The target was the molecular chaperone Tir, from the Bacteroidota/Chlorobiota group.

Target sequence: MAATRTEEDLDTFQTISNWLGDIGLITTKTDPEDALFVVEDEERGISNLVIDCEDPIVEIQQAIMGVPEGADTEHLFERLLQMNGALVHGAFVLSEDGTQIRFRDTLRLATLDLEELRGTINALHFGLEEYGDELIDLRRSLD

Starting minibinder: ELSAEEAYERYERFMERNRRRRRRLEEAKAAGRVTKRDIIQDANDANAGEDEDEDAVSELEAFMALLEYERRRRR

The two are predicted to dock like this:
């Protein structure tokens, strides 16, 4: 009965892989041992979207744009916080080292299902379509 | 600003560079030189467009340009 957790982890990985396919995402890289997926869908602006399954959390995140060192970011951060208020899932966040804005969501692995995963993907897509032009303008204002 | 055609060409260059970055990472991983954190870092850096001098077009800029190109093409 040893290693039943390993078999369960592989079943979970395959289940998530199938859900990603059902959502229409193309997996460009996987690591079953680390429970990691990198996925894309060009039509939805999803590129290098990282799905990292670390029990009890599934972290889903995509880098959106860089933040130049020393930039005057007060207005950018104010707008990002306001945009986050409109997002139904996830948020635009600043990377730990302050160099990137990323879309990020976390889900509980124990209750994850196709619709929760789809909800995060839809929120990313919505955020890019609704705010993409403004985000580009904000990024250019930092130059 | 960028024309729709110019933006589409930049989007294609972004995608090609992204594929090359992924291939280099895969080769390094097969050689045992790459961790999970390295894979995540590469994914994040690829979108930002900051490690290349090719126009500094981010994934977001490329995507928004592609949306405009497709909208005009279908209309």
């Amino acid at each position: 009965m040893a290693a039943t957790r390993t078999e369960e982890d592989l079943d979970t990985f395959q289940t998530i892989s199938n859900w990603l396919g059902d959502i229409g995402l193309i997996t460009t890289k996987t690591d079953p041992e680390d429970a990691l997926f990198v996925v894309e869908d060009e039509e939805r602006g999803i590129s290098n979207l990282v799905i990292d399954c670390e029990d009890p959390i599934v972290e889903i995140q995509q880098a959106i744009m860089g933040v130049p060192e020393g930039a005057d970011t007060e207005h950018l951060f104010e707008r990002l916080l306001q945009m986050n208020g409109a997002l139904v899932h996830g948020a635009f966040v600043l990377s730990e080292d302050g160099t990137q804005i990323r879309f990020r969501d976390t889900l509980r692995l124990a209750t994850l299902d196709l619709e929760e995963l789809r909800g995060t993907i839809n929120a990313l897509h919505f955020g890019l379509e609704e705010y993409g032009d403004e985000l580009i303008d904000l990024r250019r204002s930092l130059d | 600003e960028l024309s729709a055609e110019e933006a589409y060409e930049r989007y294609e260059r972004f995608m090609e560079r992204n594929r090359r970055r992924r291939r280099r990472l895969e080769e390094a991983k097969a050689a045992g030189r790459v961790t999970k954190r390295d894979i995540i870092q590469d994914a994040n850096d690829a979108n930002a467009g900051e490690d290349e001098d090719e126009d500094a077009v981010s994934e977001l800029e490329a995507f928004m340009a592609l949306l405009e190109y497709e909208r005009r093409r279908r209309r």

All structures and binding effects described here came from computation, and none was measured.

The first step changed binder Phe63, in helix 3, to Thr, which seemed to leave predicted affinity intact. The ring had rested against target Arg44, Gly45 and Leu128, whereas Thr reached only Gly45. Binder Met64 picked up Leu128, perhaps compensating, although helix 1 also lost contacts. The starting design remained the parent, the best design so far.

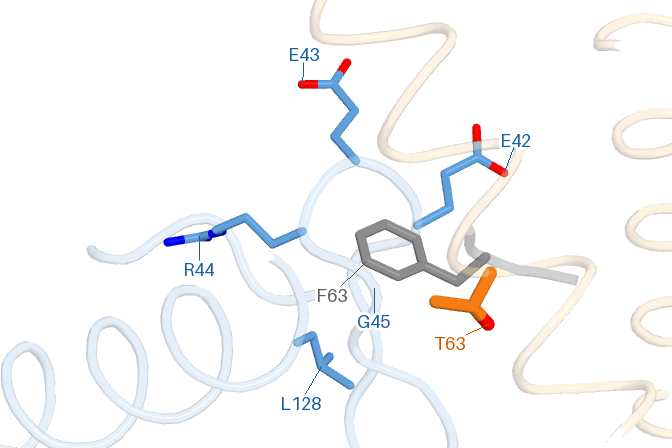
Binder Phe63 (gray) to Thr (orange), with target residues including Arg44, Gly45 and Leu128 in blue. These views use one predicted model apiece and draw its polar contacts as dashes; a bond that most other predictions lack is treated as absent in the text.

Changing Asn44 to Phe in binder helix 2 was expected to make binding tighter. Asn had hydrogen-bonded to target Gln61 beside Ala63 and Arg102. Phe gave up that bond but lay against all three residues and reached Val50, suggesting that this patch of target strands rewarded broad nonpolar coverage. The substitution was carried forward.

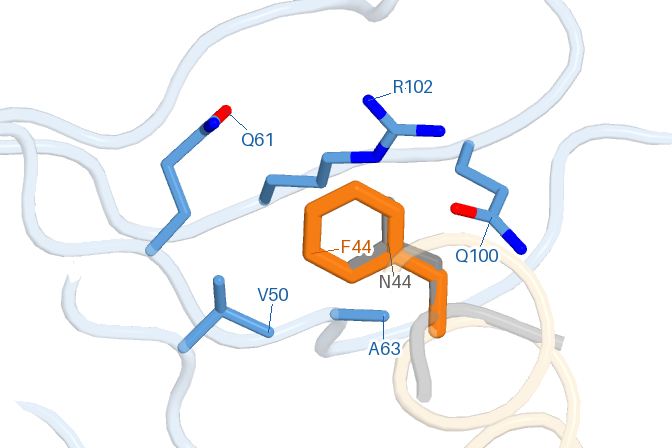
Binder Asn44 to Phe, with target Val50, Gln61, Ala63 and Arg102.

Against the target, the Phe44 to Gln form of the binder was predicted to perform worse than the parent. Gln stayed against target Ala63 and Arg102 and hydrogen-bonded to the Ala63 backbone, but let go of Val50 and Gln61. A new polar bond apparently could not replace the ring's coverage, and Phe stayed.

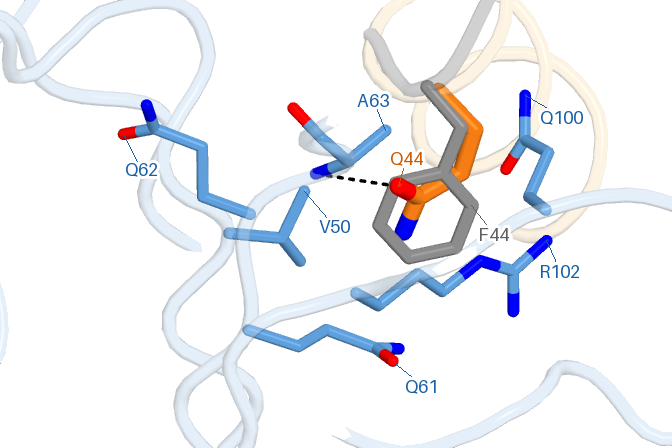
Binder Phe44 to Gln, with target Val50, Gln61, Ala63 and Arg102.

Together, binder Ala43 to Thr in helix 2 and Glu50 to Asn in the following loop seemed to leave computed affinity unchanged. Thr added target Val38 and Val50 to alanine's contact with Asn48, while the loop, previously without a steady partner at this position, only grazed the target. The salt bridge from binder Arg22 to target Glu40 disappeared, so gains and losses may have cancelled. Neither substitution was kept.

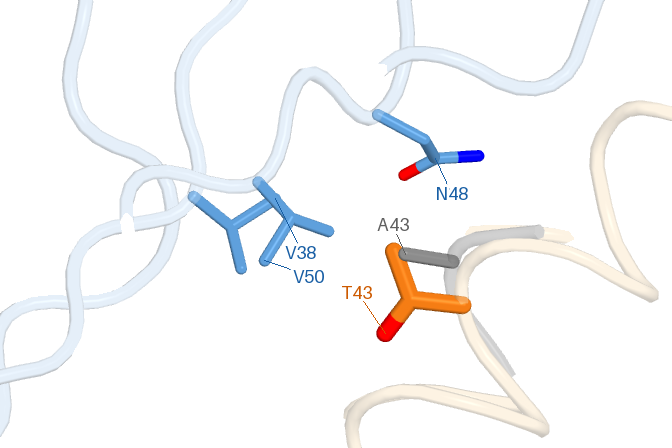
Binder Ala43 to Thr, with target Val38, Asn48 and Val50.

Adding Glu26 to Asp and Lys29 to Glu to binder helix 1 was predicted to tighten binding. Neither old side chain had engaged the target much, but both new ones formed salt bridges with the target's own Lys29. Offering two acids to that lysine plausibly explained the gain, though their shares could not be separated. Both entered the parent.

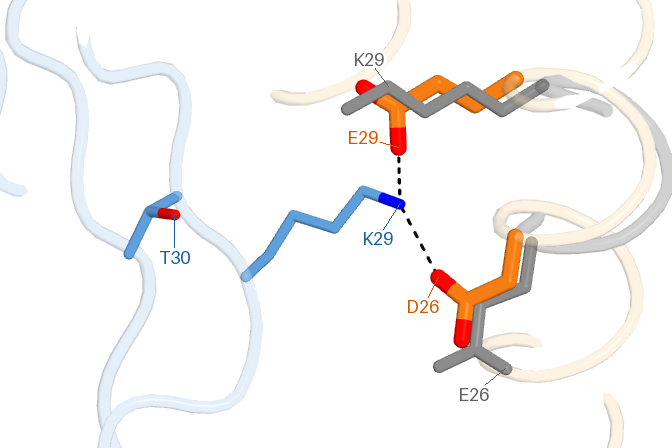
Binder Glu26 to Asp and Lys29 to Glu, with target Lys29 and Thr30.

The binder's Leu25 to Asn form performed worse than the parent in the predictions. This helix 1 leucine had leaned on target Lys29, which the polar Asn hardly reached. Lysine has a hydrocarbon stem beneath its charge, and that stem probably suited a nonpolar neighbour. Leu was retained.

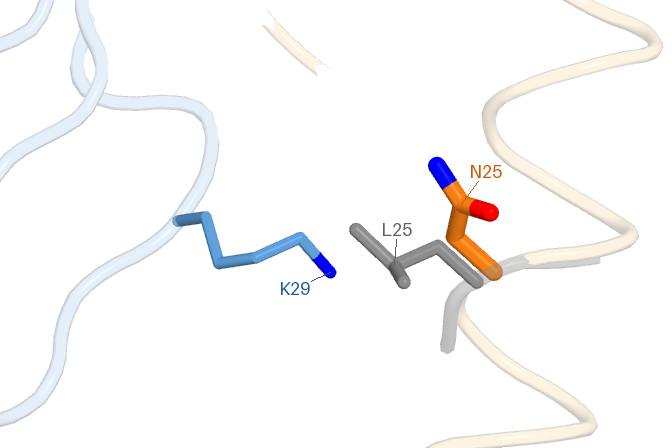
Binder Leu25 to Asn, with target Lys29.

Binder Leu25 to Gln, paired with Leu66 to Asn in helix 3, seemed to diminish predicted affinity. Despite being longer than Asn, Gln also only brushed target Lys29, and binder position 66 lost its faint contact with target Glu42 and Glu43. This fitted a nonpolar preference at position 25, although either substitution could have contributed. Both were dropped.

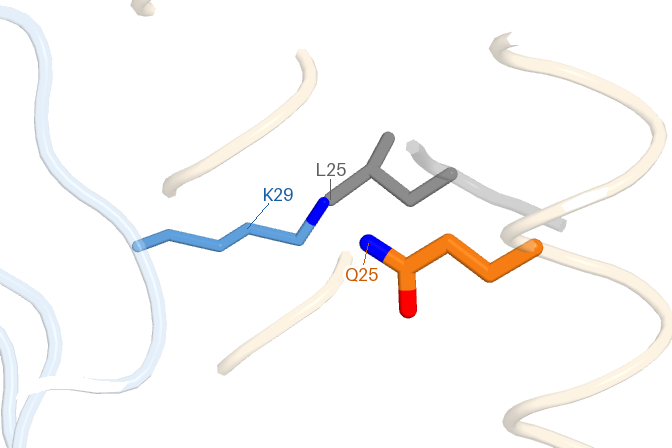
Binder Leu25 to Gln, with target Lys29.

Changing Asn47 to His in binder helix 2 was expected to make binding much weaker. The Asn amide had hydrogen-bonded to target Asn48 and to the backbones of Ser47 and Ala63. Of these bonds, His kept only the one to Ala63, and binder Phe44 slipped off that same residue. The bulkier ring apparently could not reproduce the amide's geometry, so Asn stayed.

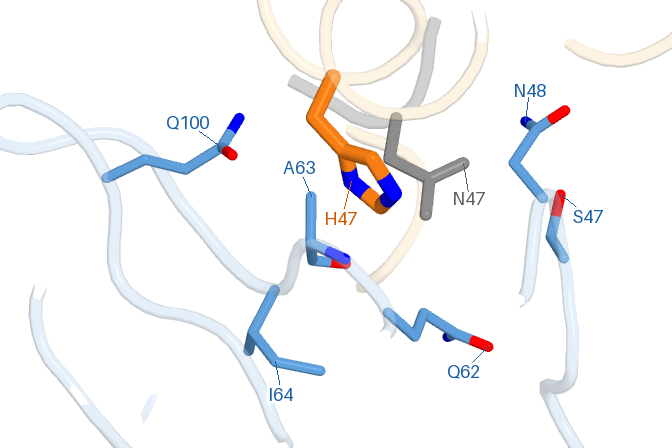
Binder Asn47 to His, with target Ser47, Asn48 and Ala63.

The binder's Glu50 to Leu form was computed to be on a par with the parent. Leu settled against target Gly66, where Glu had made no lasting contact. A small nonpolar contact from a loop seemed to be worth little, and it was not adopted.

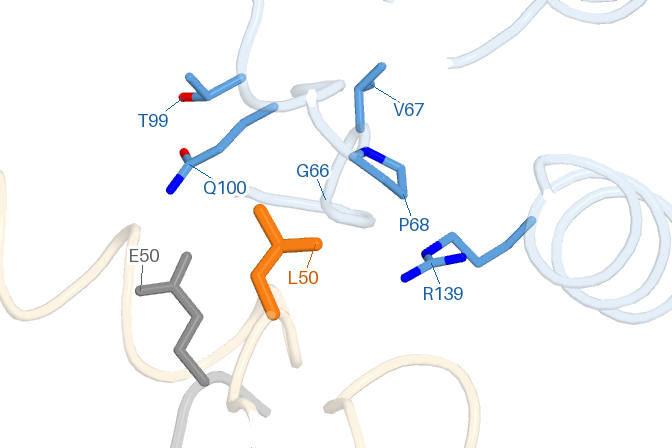
Binder Glu50 to Leu, with target Gly66, Thr99 and Gln100.

Binder Phe44 to Val appeared to lower modelled affinity. Val still touched target Arg102 but fell short of Val50, Gln61 and Ala63. Taken with the Asn and Gln results, this suggested that the position needed reach as well as nonpolar character. The parent kept Phe.

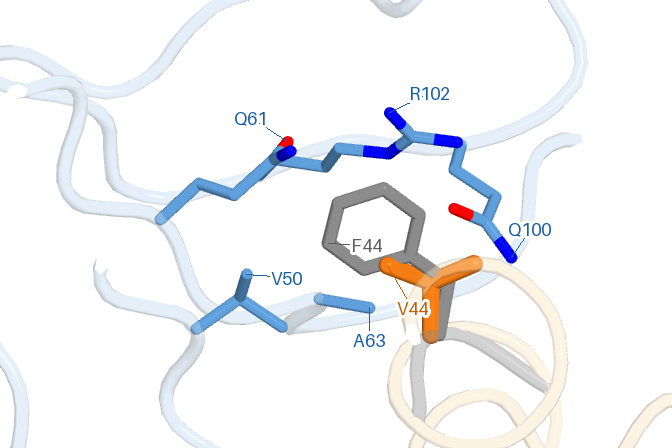
Binder Phe44 to Val, with target Val50, Gln61, Ala63 and Arg102.

Introducing Lys36 to Glu and Asn47 to Tyr into binder helix 2 was predicted to weaken binding greatly. The variant could not be placed reliably on the target, so its contacts were unknown. In the parent, Lys36 had formed salt bridges with target Asp52 and Glu54 and a hydrogen bond to the Asp34 backbone. Glu would probably be repelled there, and Tyr might not fit the site Asn had occupied. The effects were not separated, and both substitutions were discarded.

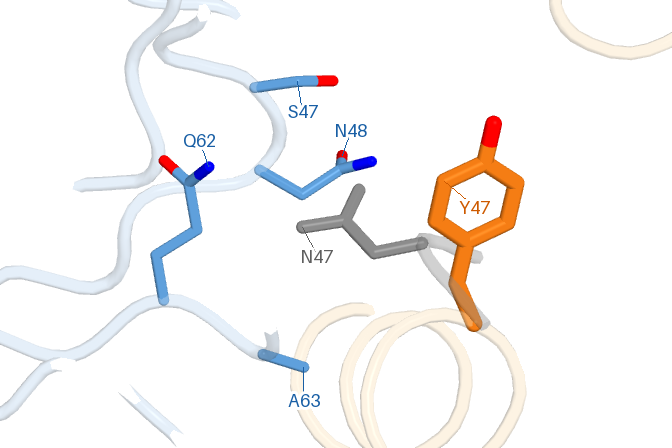
Binder Asn47 to Tyr, overlaid on the parent's pose, with target Ser47, Asn48 and Ala63.

With Ile40 to Phe and Ala46 to Leu in helix 2, the binder fared far worse than the parent in the predictions. Ile had sat on target Leu36 and Val50. Phe left Val50 and spread toward target Lys29, Asp31 and Val38, while binder Lys36 lost its hold on target Asp34. Position 46 merely skimmed target Asn48 either way. The ring may have disturbed its neighbours, but it was not tested alone, and neither change was kept.

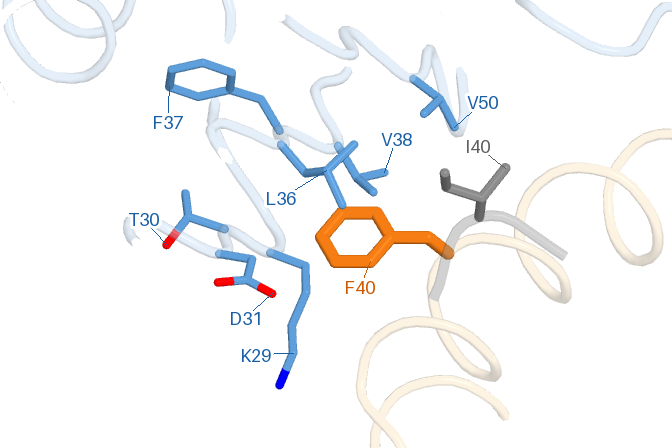
Binder Ile40 to Phe, with target Lys29, Asp31, Leu36, Val38 and Val50.

Binder Phe63 to Leu seemed to reduce computed affinity. Leu kept target Gly45 and gained Ser47, but lost Arg44, Leu128 and Glu129. Lost coverage was at most a partial explanation, since the smaller Thr had been tolerated in the starting design. Phe remained.

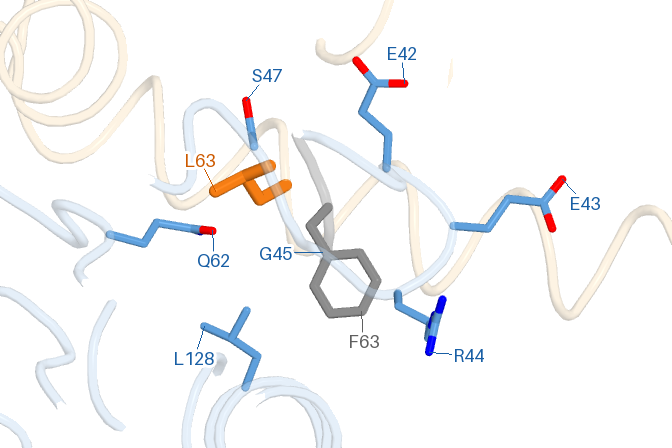
Binder Phe63 to Leu, with target Arg44, Gly45, Ser47 and Leu128.

Adding Arg22 to Met and Asp26 to Asn to binder helix 1 was expected to make little difference to binding. Met gave up arginine's salt bridge with target Glu40 and most of its contact with Thr28, while Asn turned the bridge to target Lys29 into a hydrogen bond. Binder Tyr11 gained a hydrogen bond to target Glu42, possibly offsetting these losses. The parent was unchanged.

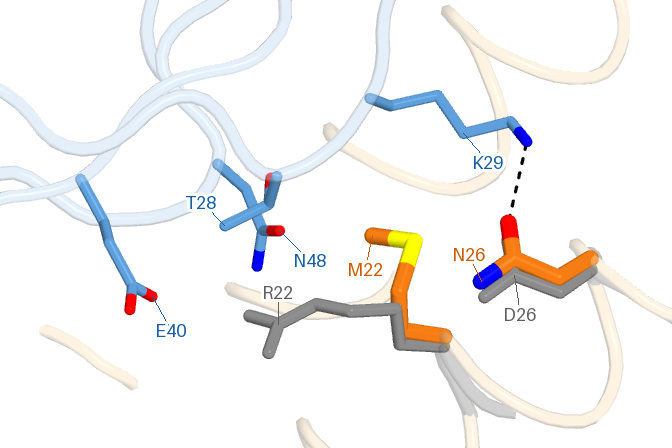
Binder Arg22 to Met and Asp26 to Asn, with target Thr28, Lys29 and Glu40.

The binder's Arg22 to Tyr form was predicted to fall behind the parent. Tyr traded the salt bridge with target Glu40 for hydrogen bonds to Thr28 and Asn48. The Met variant had lost that bridge without evident cost, so the cause may have lain elsewhere, perhaps in binder Glu29 now sitting near the like-charged target Asp31. Arg was retained.

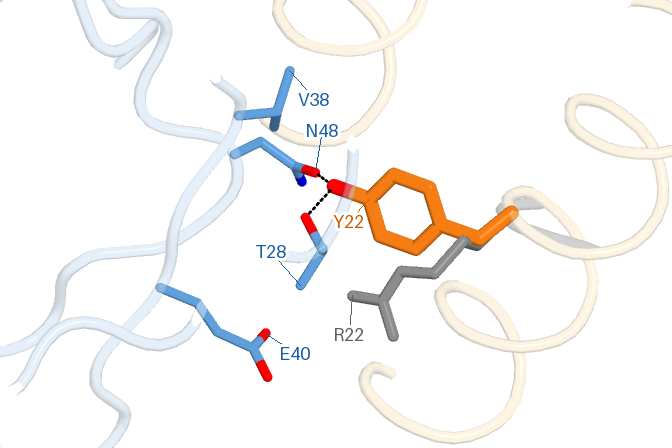
Binder Arg22 to Tyr, with target Thr28, Glu40 and Asn48.

Met15 to Arg with Asn18 to Asp, both in binder helix 1, seemed to enhance predicted affinity. Arg preserved methionine's contact with target Glu42 and added a salt bridge to it. Asp kept the hydrogen bond to target Asn48, though it brought a negative charge close to Glu40, and binder Arg21 also bonded to Asn48. The new attractions presumably outweighed the repulsion, and the pair was carried forward together.

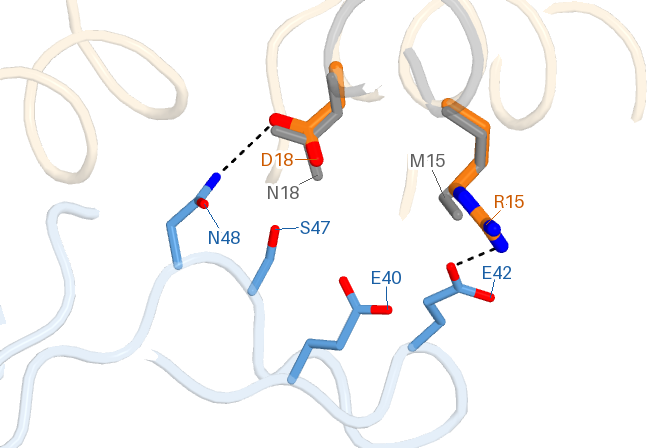
Binder Met15 to Arg and Asn18 to Asp, with target Glu40, Glu42 and Asn48.

Changing binder Ala43 to Leu was expected to make binding far weaker. Ala had lightly touched target Val38, Asn48 and Val50. Leu pressed against the first two, while binder Arg21 lost target Asn48 and binder Leu25 lost target Lys29. As Thr had been tolerated in an earlier pair, there was probably room for only a small side chain. Ala stayed.

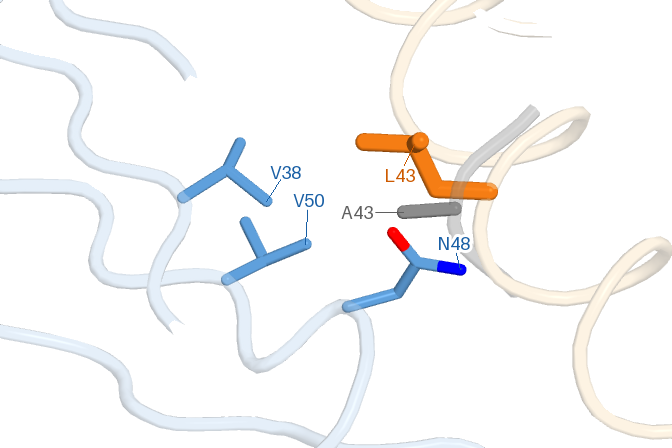
Binder Ala43 to Leu, with target Val38, Asn48 and Val50.

Against the target, the binder's Phe63 to Trp form was computed to perform worse than the parent. Trp kept the ring contacts with target Arg44, Gly45, Leu128 and Glu129 and added a hydrogen bond to the Glu42 backbone. The contacts did not explain the decline, and Trp was set aside.

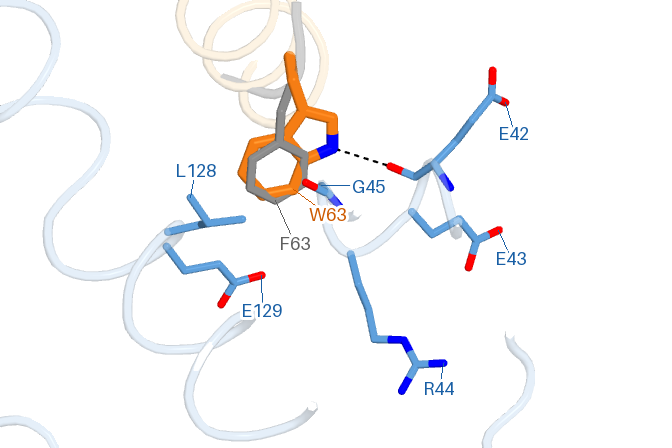
Binder Phe63 to Trp, with target Glu42, Arg44, Gly45, Leu128 and Glu129.

Glu59 to Gly in binder helix 3 appeared to raise modelled affinity. Glu had lain against target Ser47. With that side chain gone, binder Phe14 and Asn47 both settled against the serine, and Asn47 gained a hydrogen bond to it. Glycine usually destabilizes helices, and binder Glu61 lost a salt bridge with target Arg140, but making room around Ser47 may have mattered more. The substitution was kept.

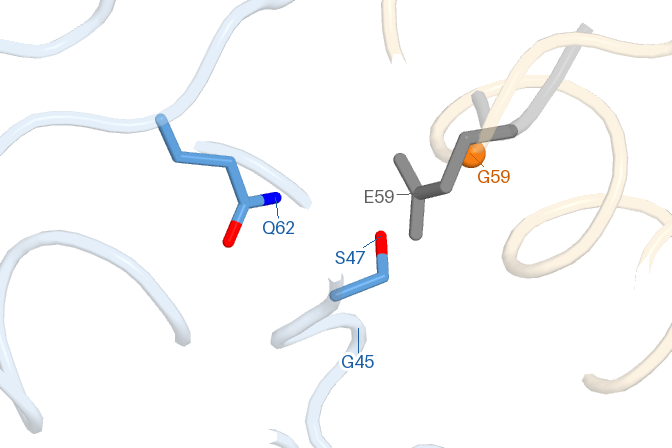
Binder Glu59 to Gly, with target Gly45, Ser47 and Gln62.

The best design overall combined Met15 to Arg, Asn18 to Asp, Glu26 to Asp, Lys29 to Glu, Asn44 to Phe and Glu59 to Gly. It was predicted to bind far better than the starting design, and its interface was modelled with confidence.

Final sequence: ELSAEEAYERYERFRERDRRRRRRLDEAEAAGRVTKRDIIQDAFDANAGEDEDEDAVSGLEAFMALLEYERRRRR

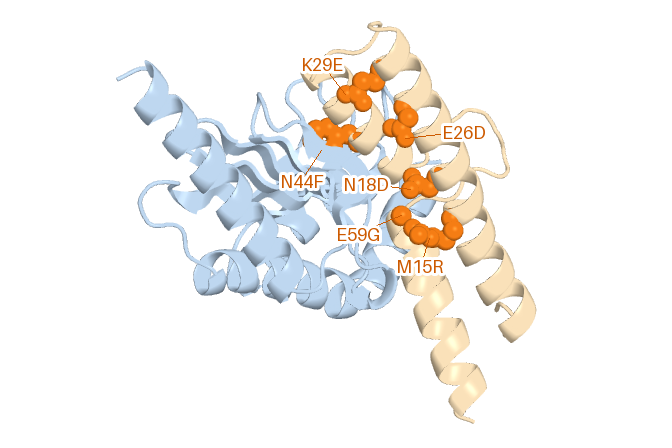
The final complex, with the target pale blue, the binder pale orange and the substituted side chains as orange spheres.

The predictions favored a binder anchored by helix 2 on the target's strands. Position 44 did best with an aromatic ring spanning target Val50, Gln61, Ala63 and Arg102, position 47 with a compact amide bonding to target Ser47, Asn48 and Ala63, and position 43 with a small side chain. Paired substitutions also suggested keeping a positive charge at 36, facing target Asp52 and Glu54, and an aliphatic residue at 40.

On binder helix 1, the predictions favored nonpolar Leu25 and acids at 26 and 29 around target Lys29, along with the Arg15 and Asp18 pair near target Glu42 and Asn48. On helix 3, they favored Gly59 beside target Ser47 and preferred Phe63 to Leu or Trp, although Thr had matched it early on. Binder Leu60 and Met64 covered the target helix around Ile136 but were never varied.

The binder changes to avoid, by these predictions, were bulk at 43, rings at 47, polar amides at 25, polar or short side chains at 44, and Tyr at 22. Extra contacts alone were a poor guide, especially when neighbouring residues lost theirs.